# Fitting a minibinder to the acetyltransferase YjaB

The surface we are covering belongs to YjaB, a putative N-acetyltransferase from Actinomycetes. Its helices offer a tryptophan and a valine among charged residues, its strands present a glutamate, histidines and a phenylalanine, and its loops contribute an arginine and a methionine.

Here is the target: MGDDTRAEIRLADAADATVIARIHLASRAATMPYLPPQKRSPAQVTRWVEDVLLKECRIWVAVRDAVVLGYAALGGNVLEHLYLRPDARRQGVGTLLLDEVRRHSPDEVLLHVFQQNTDARAFYERHGFTVLDTSDGSQNMEHLPDMTLRWAPNDVTG

And here is our starting binder, 68 residues long: MRERERFESYSPYGDELYTIEVEVRGDVAYYRIEDEDGDYFNLRRPRRDLKRRQRIRLSEGEYLDFER

Predicted complex (target, then binder):
């Protein structure tokens, strides 16, 4: 993998909504098989990106060779989404997106993840996130155990 | 003192209506969030965190925003 082929990060805008929606659906289907099949169409998710996500979050996309490989959505200090195309995983793209998120929330980043999402948990733990809280699933619509992870620049030492 | 409020909010996709009930007992606000099929969950928050605009997490990566 050469440095010249590294993805670049930029802010998303409304023109990215369709591709963000497709990545959202594809990534969740690939990484969260324990959830019921998604019933919403790409068009419905695109409208949600346009009407809600882009207005409530700052969103960055990772782009290589004019192809959007993934995106991250940050609402305040909460990382709401970090999703990659399934075929773009394990190429450092998630790290680039997370680095951008942390630059824009340098004091703290929080996120919520199902305990069953072991790949996501391993990724965040490798990047210095620690468990802040856990729950038994009684507090979400999927009724699945979840957790809150936290990163801060001094968290490595406790 | 008990305070009880009931809200309705569409999902962020516009395709499903949620009922949100909030009951305050002392320093704790108790929420019940129910979808159109009658499936629901509960959560609680400190009373001091009640705001005009509120966000409730429905699932990993999904949330509901509403105003009181």

Every structure and binding effect I describe is a prediction, and nothing has been measured.

At the start, the binder's Y13 and D15 reach target R40 from one loop. Its fourth strand, carrying D39, F41 and L43, lies along the target loop from Q139 to H143. Its fifth strand brings R55 and R57 to target E80, and the following turn places E60 against target F114. A script chooses the changes, and each candidate is built on the current lead, the best design so far, and compared with it.

## Around the target's M141, E56 and R40

We begin with S9R/D35R, and predicted affinity increases sharply. Binder position 9 makes no lasting contact before or after. On the third strand, D35 only grazes target M141, whereas arginine rests against it, plausibly using its long hydrocarbon stem. Binder E16 also gains a salt bridge to target R40. We cannot divide the credit, and both changes go into the current lead.

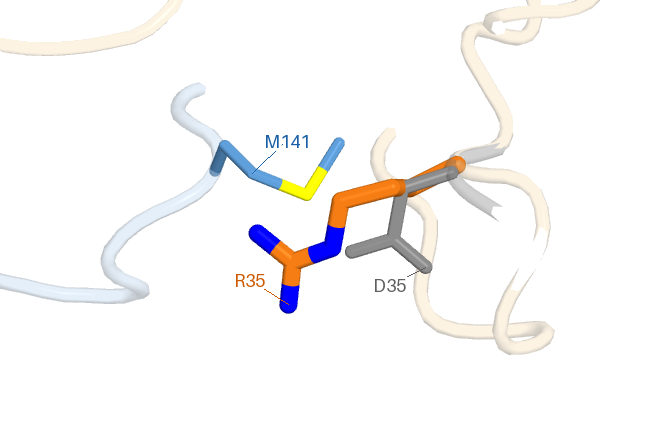
D35R beside target M141, with the old side chain in gray, the new one in orange and the target in blue. Only one of the repeated predictions is pictured each time, with dashes for its possible hydrogen bonds; the discussion ignores those that don't recur across predictions.

Next comes N42D/Y63F, which leaves predicted affinity about the same. Binder position 42 stays at the fringe of the interface. On the sixth strand, removing the hydroxyl of Y63 removes a hydrogen bond to target E56, and binder R55 loses its bridge to that glutamate. The ring keeps target E80 and picks up L53, which may compensate. The current lead stays.

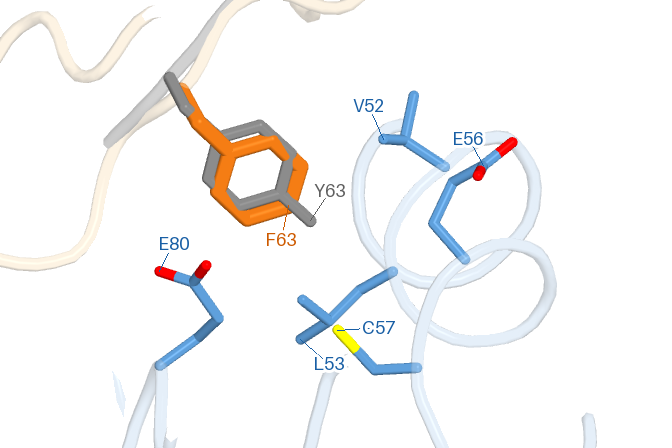
Y63F among target V52, L53, E56, C57 and E80.

With F41M/E62D, we expect a much weaker binder. Methionine touches the same target residues as the phenylalanine, Q139 through M141. The clearer difference is at binder position 62, where glutamate forms salt bridges with target R28 and R40, while aspartate, one carbon shorter, hardly reaches either. Keeping the charge may not be enough without the length.

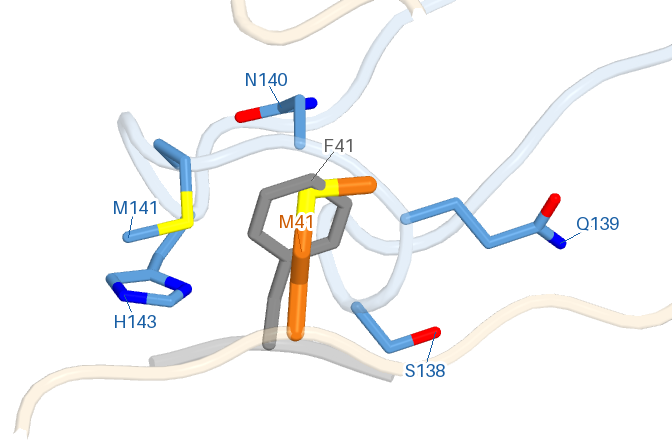
F41M against the target loop, including Q139, N140 and M141.

The candidate N42D/E62G has far lower predicted affinity. Binder D42 gains a backbone hydrogen bond to target S138, but glycine at 62 gives up both arginine bridges. Binder R55 and R57 also let go of target E80, and binder L58 loses its backbone bond to target M141. Since N42D appeared in a neutral pair earlier, I suspect the glycine.

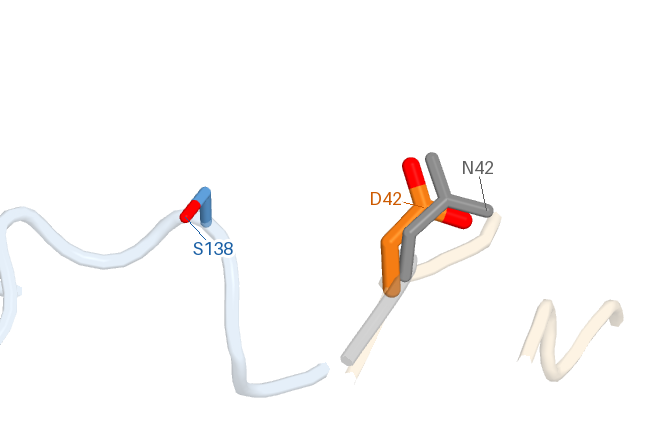
N42D next to target S138.

For D15E/R35H, predicted affinity decreases. Histidine at binder position 35 still leans on target M141, as arginine does. In the binder's loop, the longer acid at 15 trades a salt bridge with target R40 for a hydrogen bond to Q44. Giving up a charged partner for a neutral one could explain the decline, though the histidine may contribute.

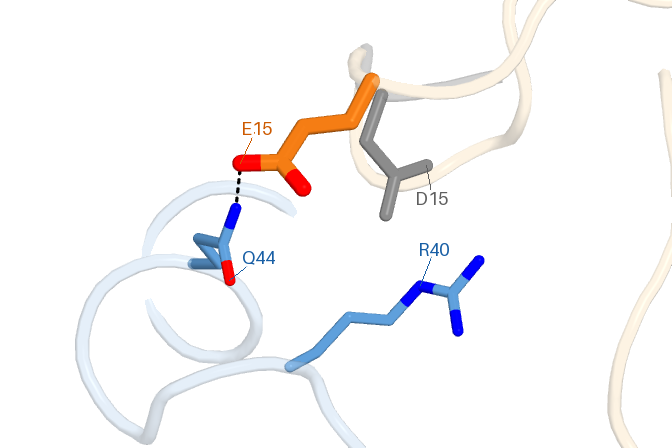
D15E with target R40 and Q44.

Now take D39F/D65E, where predicted affinity falls steeply. Binder D39 lies against target M141 and H143 and hydrogen-bonds to the histidine. Phenylalanine cannot make that bond and retains only the methionine contact. At binder position 65, glutamate still puts negative charge near target E56, and the bridge from binder R55 to that residue disappears.

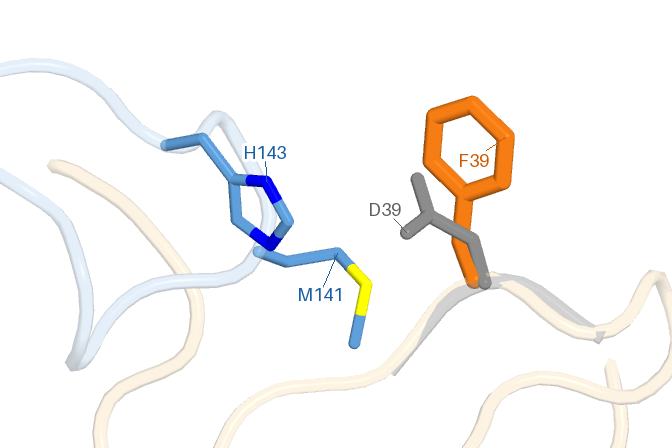
D39F beside target M141 and H143.

## The binder's turn and its fourth strand

E60D/E62G is expected to be a far weaker binder. In the current lead, E60 nestles against target M32, V113 and F114, with hydrogen bonds to R28, N117 and the F114 backbone. Aspartate abandons all this for a salt bridge with target R40, while glycine at 62 forfeits its position's bridges. The backbone bond from binder L58 to target M141 goes too, suggesting that the whole segment shifts.

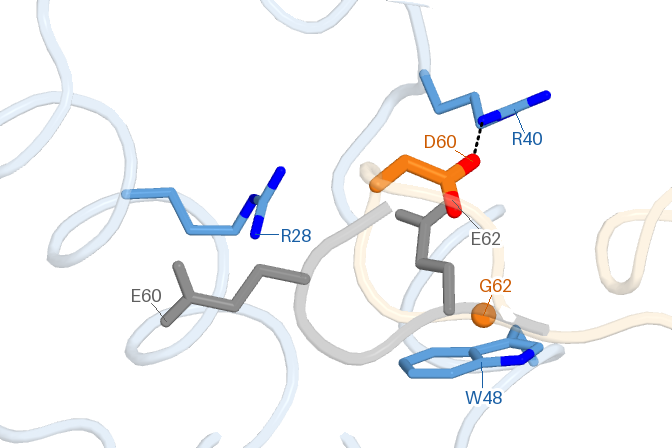
E60D/E62G with target R28, R40 and W48, the old binder laid onto the new pose.

With E60P/G61Y, predicted affinity increases. Proline gives up the glutamate's hydrogen bonds and sits against target H112, V113, F114 and D146. Binder G61 offered just a backbone bond to target H81; tyrosine instead contacts target R28, L35 and F114 and hydrogen-bonds to E142. A stiffer turn that fills more space may outweigh the losses elsewhere, including the bridges from binder E16 and R55 to target R40 and E56. This pair joins the current lead.

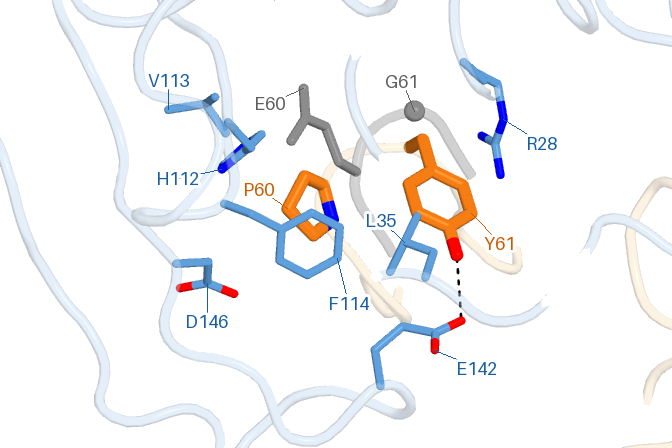
E60P/G61Y among target R28, L35, H112, V113, F114, E142 and D146.

S11T/F41I gives lower predicted affinity. Either residue at binder position 11 only brushes target R40, and isoleucine at 41 keeps the phenylalanine's target neighbours, Q139 through M141. Some polar contacts even appear elsewhere, so the contacts do not explain this result. Perhaps a branched side chain fits less closely than a flat ring.

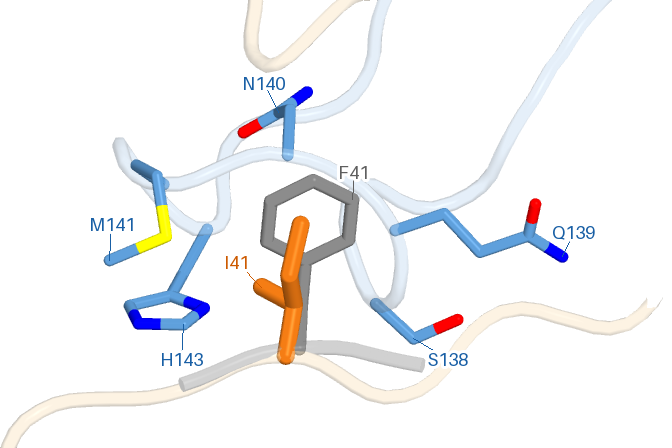
F41I alongside target S138 through M141, and H143.

After I33V/D39N, predicted affinity is essentially unchanged. Binder position 33 remains marginal to target M141. Asparagine at 39 preserves the hydrogen bond to target H143 and adds one to the M141 backbone, which suggests that hydrogen bonding matters more here than negative charge. Neither change is carried forward.

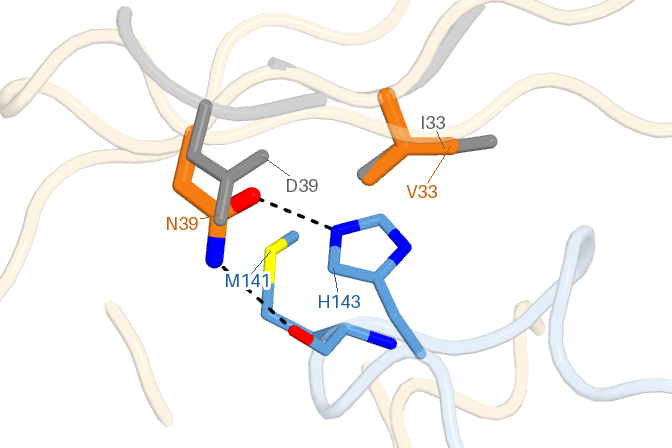
I33V/D39N near target M141 and H143.

## The target's helices and strands

Our next candidate, Y13Q/S59H, is expected to bind much more weakly. It cannot be placed on the target with confidence, so its new contacts are unknown. In the current lead, Y13 lies across target R40, V45 and W48, while binder S59 skims target F114, N140 and E142. Losing the aromatic ring could hurt, and so could crowding beside the turn.

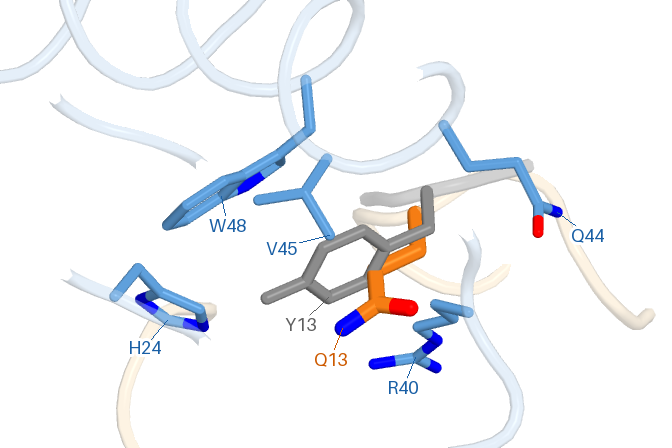
Y13Q laid onto the earlier design's pose, with target H24, R40, Q44, V45 and W48.

Predicted affinity is much lower for N42H/P60D. Binder position 42 again has little contact. Aspartate at 60 forms a salt bridge with target R28 and still touches F114, but loses the proline's contacts with target H112, V113 and D146. Binder Y61 also comes off target F114. A new charge pair seems a poor exchange for that snug fit.

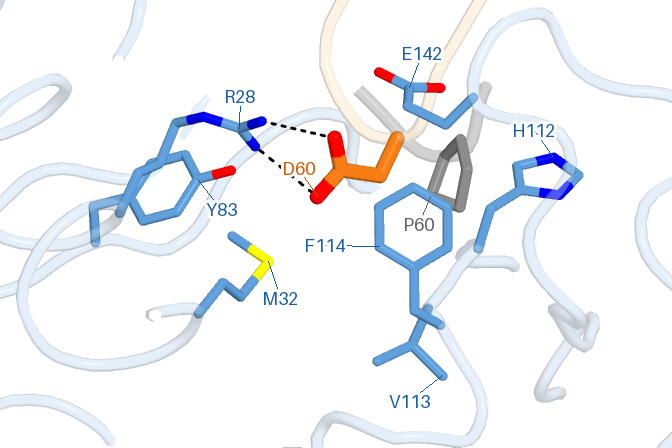
P60D surrounded by target residues including R28, H112, V113 and F114.

D15G/R57S brings a large decrease in predicted affinity. Binder D15 loses its salt bridge to target R40. On the fifth strand, R57 bridges to target E80 and both touches and hydrogen-bonds to H112, whereas the short serine holds neither. Two complementary charges vanish together, so we cannot say which matters more.

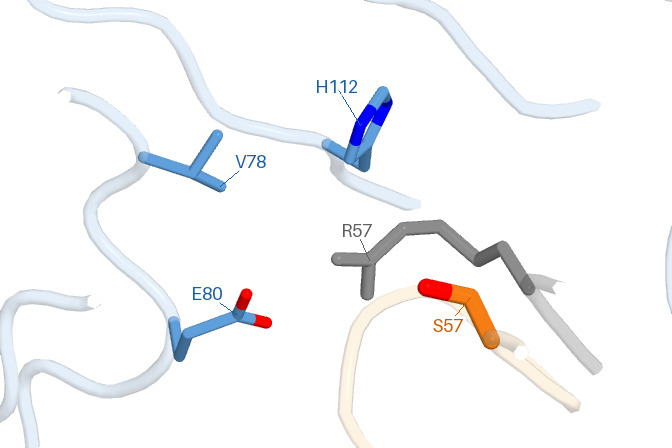
R57S opposite target V78, E80 and H112.

## The target's M141 loop and E56

When we make F41Y/L58F, predicted affinity drops a long way. Tyrosine keeps target N140 and M141 but loses Q139. Binder position 58 retains its backbone bond to target M141, and its new ring presses on that methionine, while binder Y18, R35 and D39 all lose their hold on it. The extra bulk may disturb a cradle that already fits.

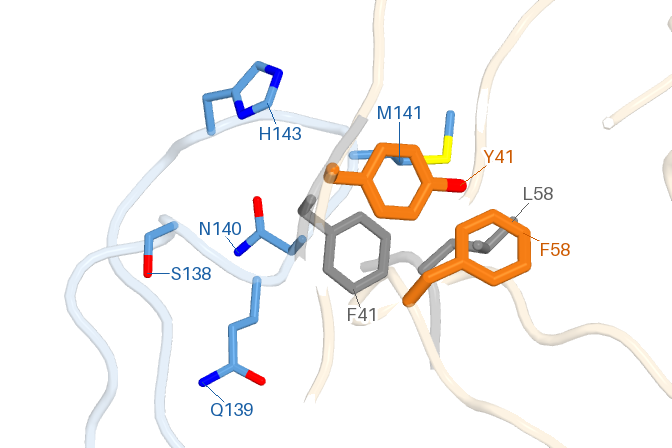
F41Y/L58F around target S138 through M141, and H143.

For I33Q/D65F, the prediction is a much weaker binder. Binder position 33 still scarcely meets target M141. Phenylalanine at 65 replaces a like-charge encounter with packing against target E56, which sounds helpful. Yet binder D39 stops resting on target M141 and H143. The local contacts offer no clear explanation, and an effect on the binder's own sheet is only a possibility.

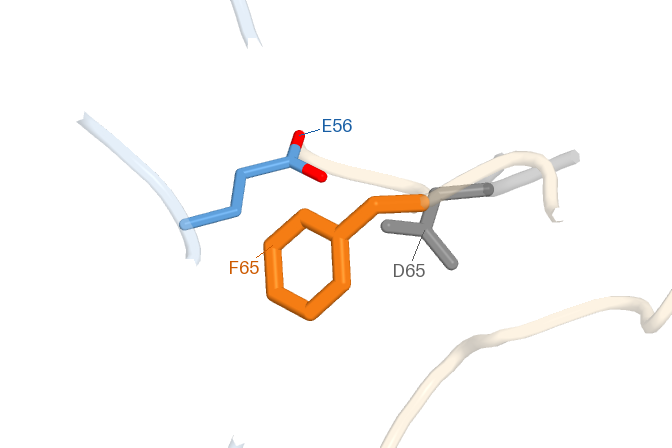
D65F beside target E56.

F41L/P60S lowers predicted affinity greatly. Leucine touches the same target residues as binder F41. Serine at 60 hydrogen-bonds to target R28 and E142, but of the proline's packing partners it keeps only F114. Binder R57 also loses its hydrogen bond to target H112. As with aspartate, polar contacts may fail to replace the proline's fit, though leucine could share the blame.

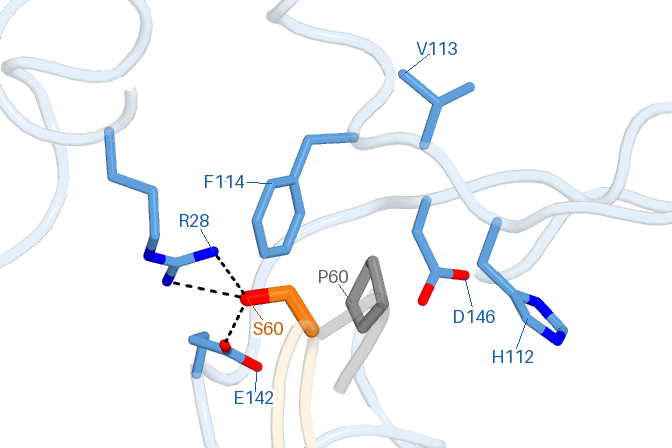
P60S among target R28, H112, V113, F114, E142 and D146.

With F41N/L43H, predicted affinity is far lower. Both new residues touch target Q139, as their predecessors do, and both add hydrogen bonds to its backbone. However, binder positions 41 and 39 no longer lie against target M141. I infer that the added bonds do not repay the loss of nonpolar cover for the methionine.

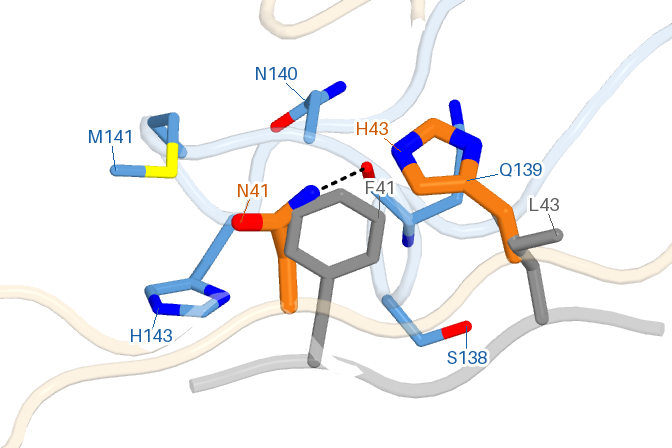
F41N/L43H along target S138 through M141, and H143.

## The whole interface

The best design overall carries S9R/D35R/E60P/G61Y. Its predicted affinity is much higher than that of the starting binder, and its interface is modelled with confidence.

Its sequence is: MRERERFERYSPYGDELYTIEVEVRGDVAYYRIEREDGDYFNLRRPRRDLKRRQRIRLSPYEYLDFER

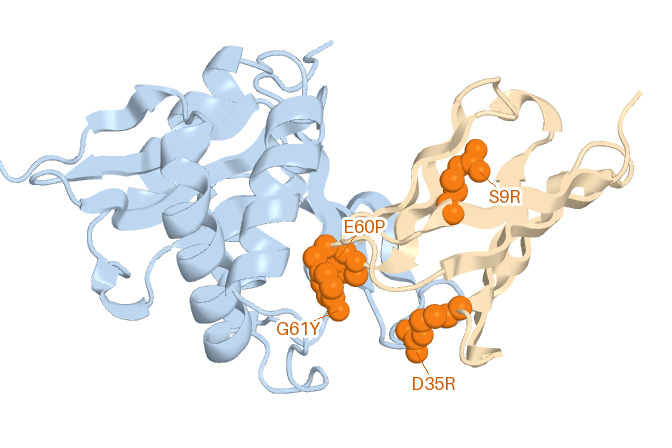
The final complex, with the target in pale blue, the binder in pale orange and the side chains that differ from the start as orange spheres.

So what does this target want? Because the changes come in pairs, my answer for any single position is an inference. Around target F114, the predictions favor a closely packed turn, with proline at binder position 60 and tyrosine at 61. Around target M141, they favor a cradle of binder Y18, R35, D39 and F41, with a backbone bond from L58 and with L43 on the neighbouring target Q139. Every candidate replacing F41 has lower predicted affinity, while position 39 appears to accept either aspartate or asparagine as a partner for target H143.

They also favor charges with the proper reach: binder D15 and E62 for target R40, and binder R55 and R57 for target E80. The aromatic binder Y13 covers target V45 and W48.

Finally, the predictions argue against shortening binder position 62, putting a small polar residue at 60, or crowding the methionine cradle. Even binder D65, close to a like charge, is best kept on this evidence. An added hydrogen bond or salt bridge is not expected to help much here when it costs close packing.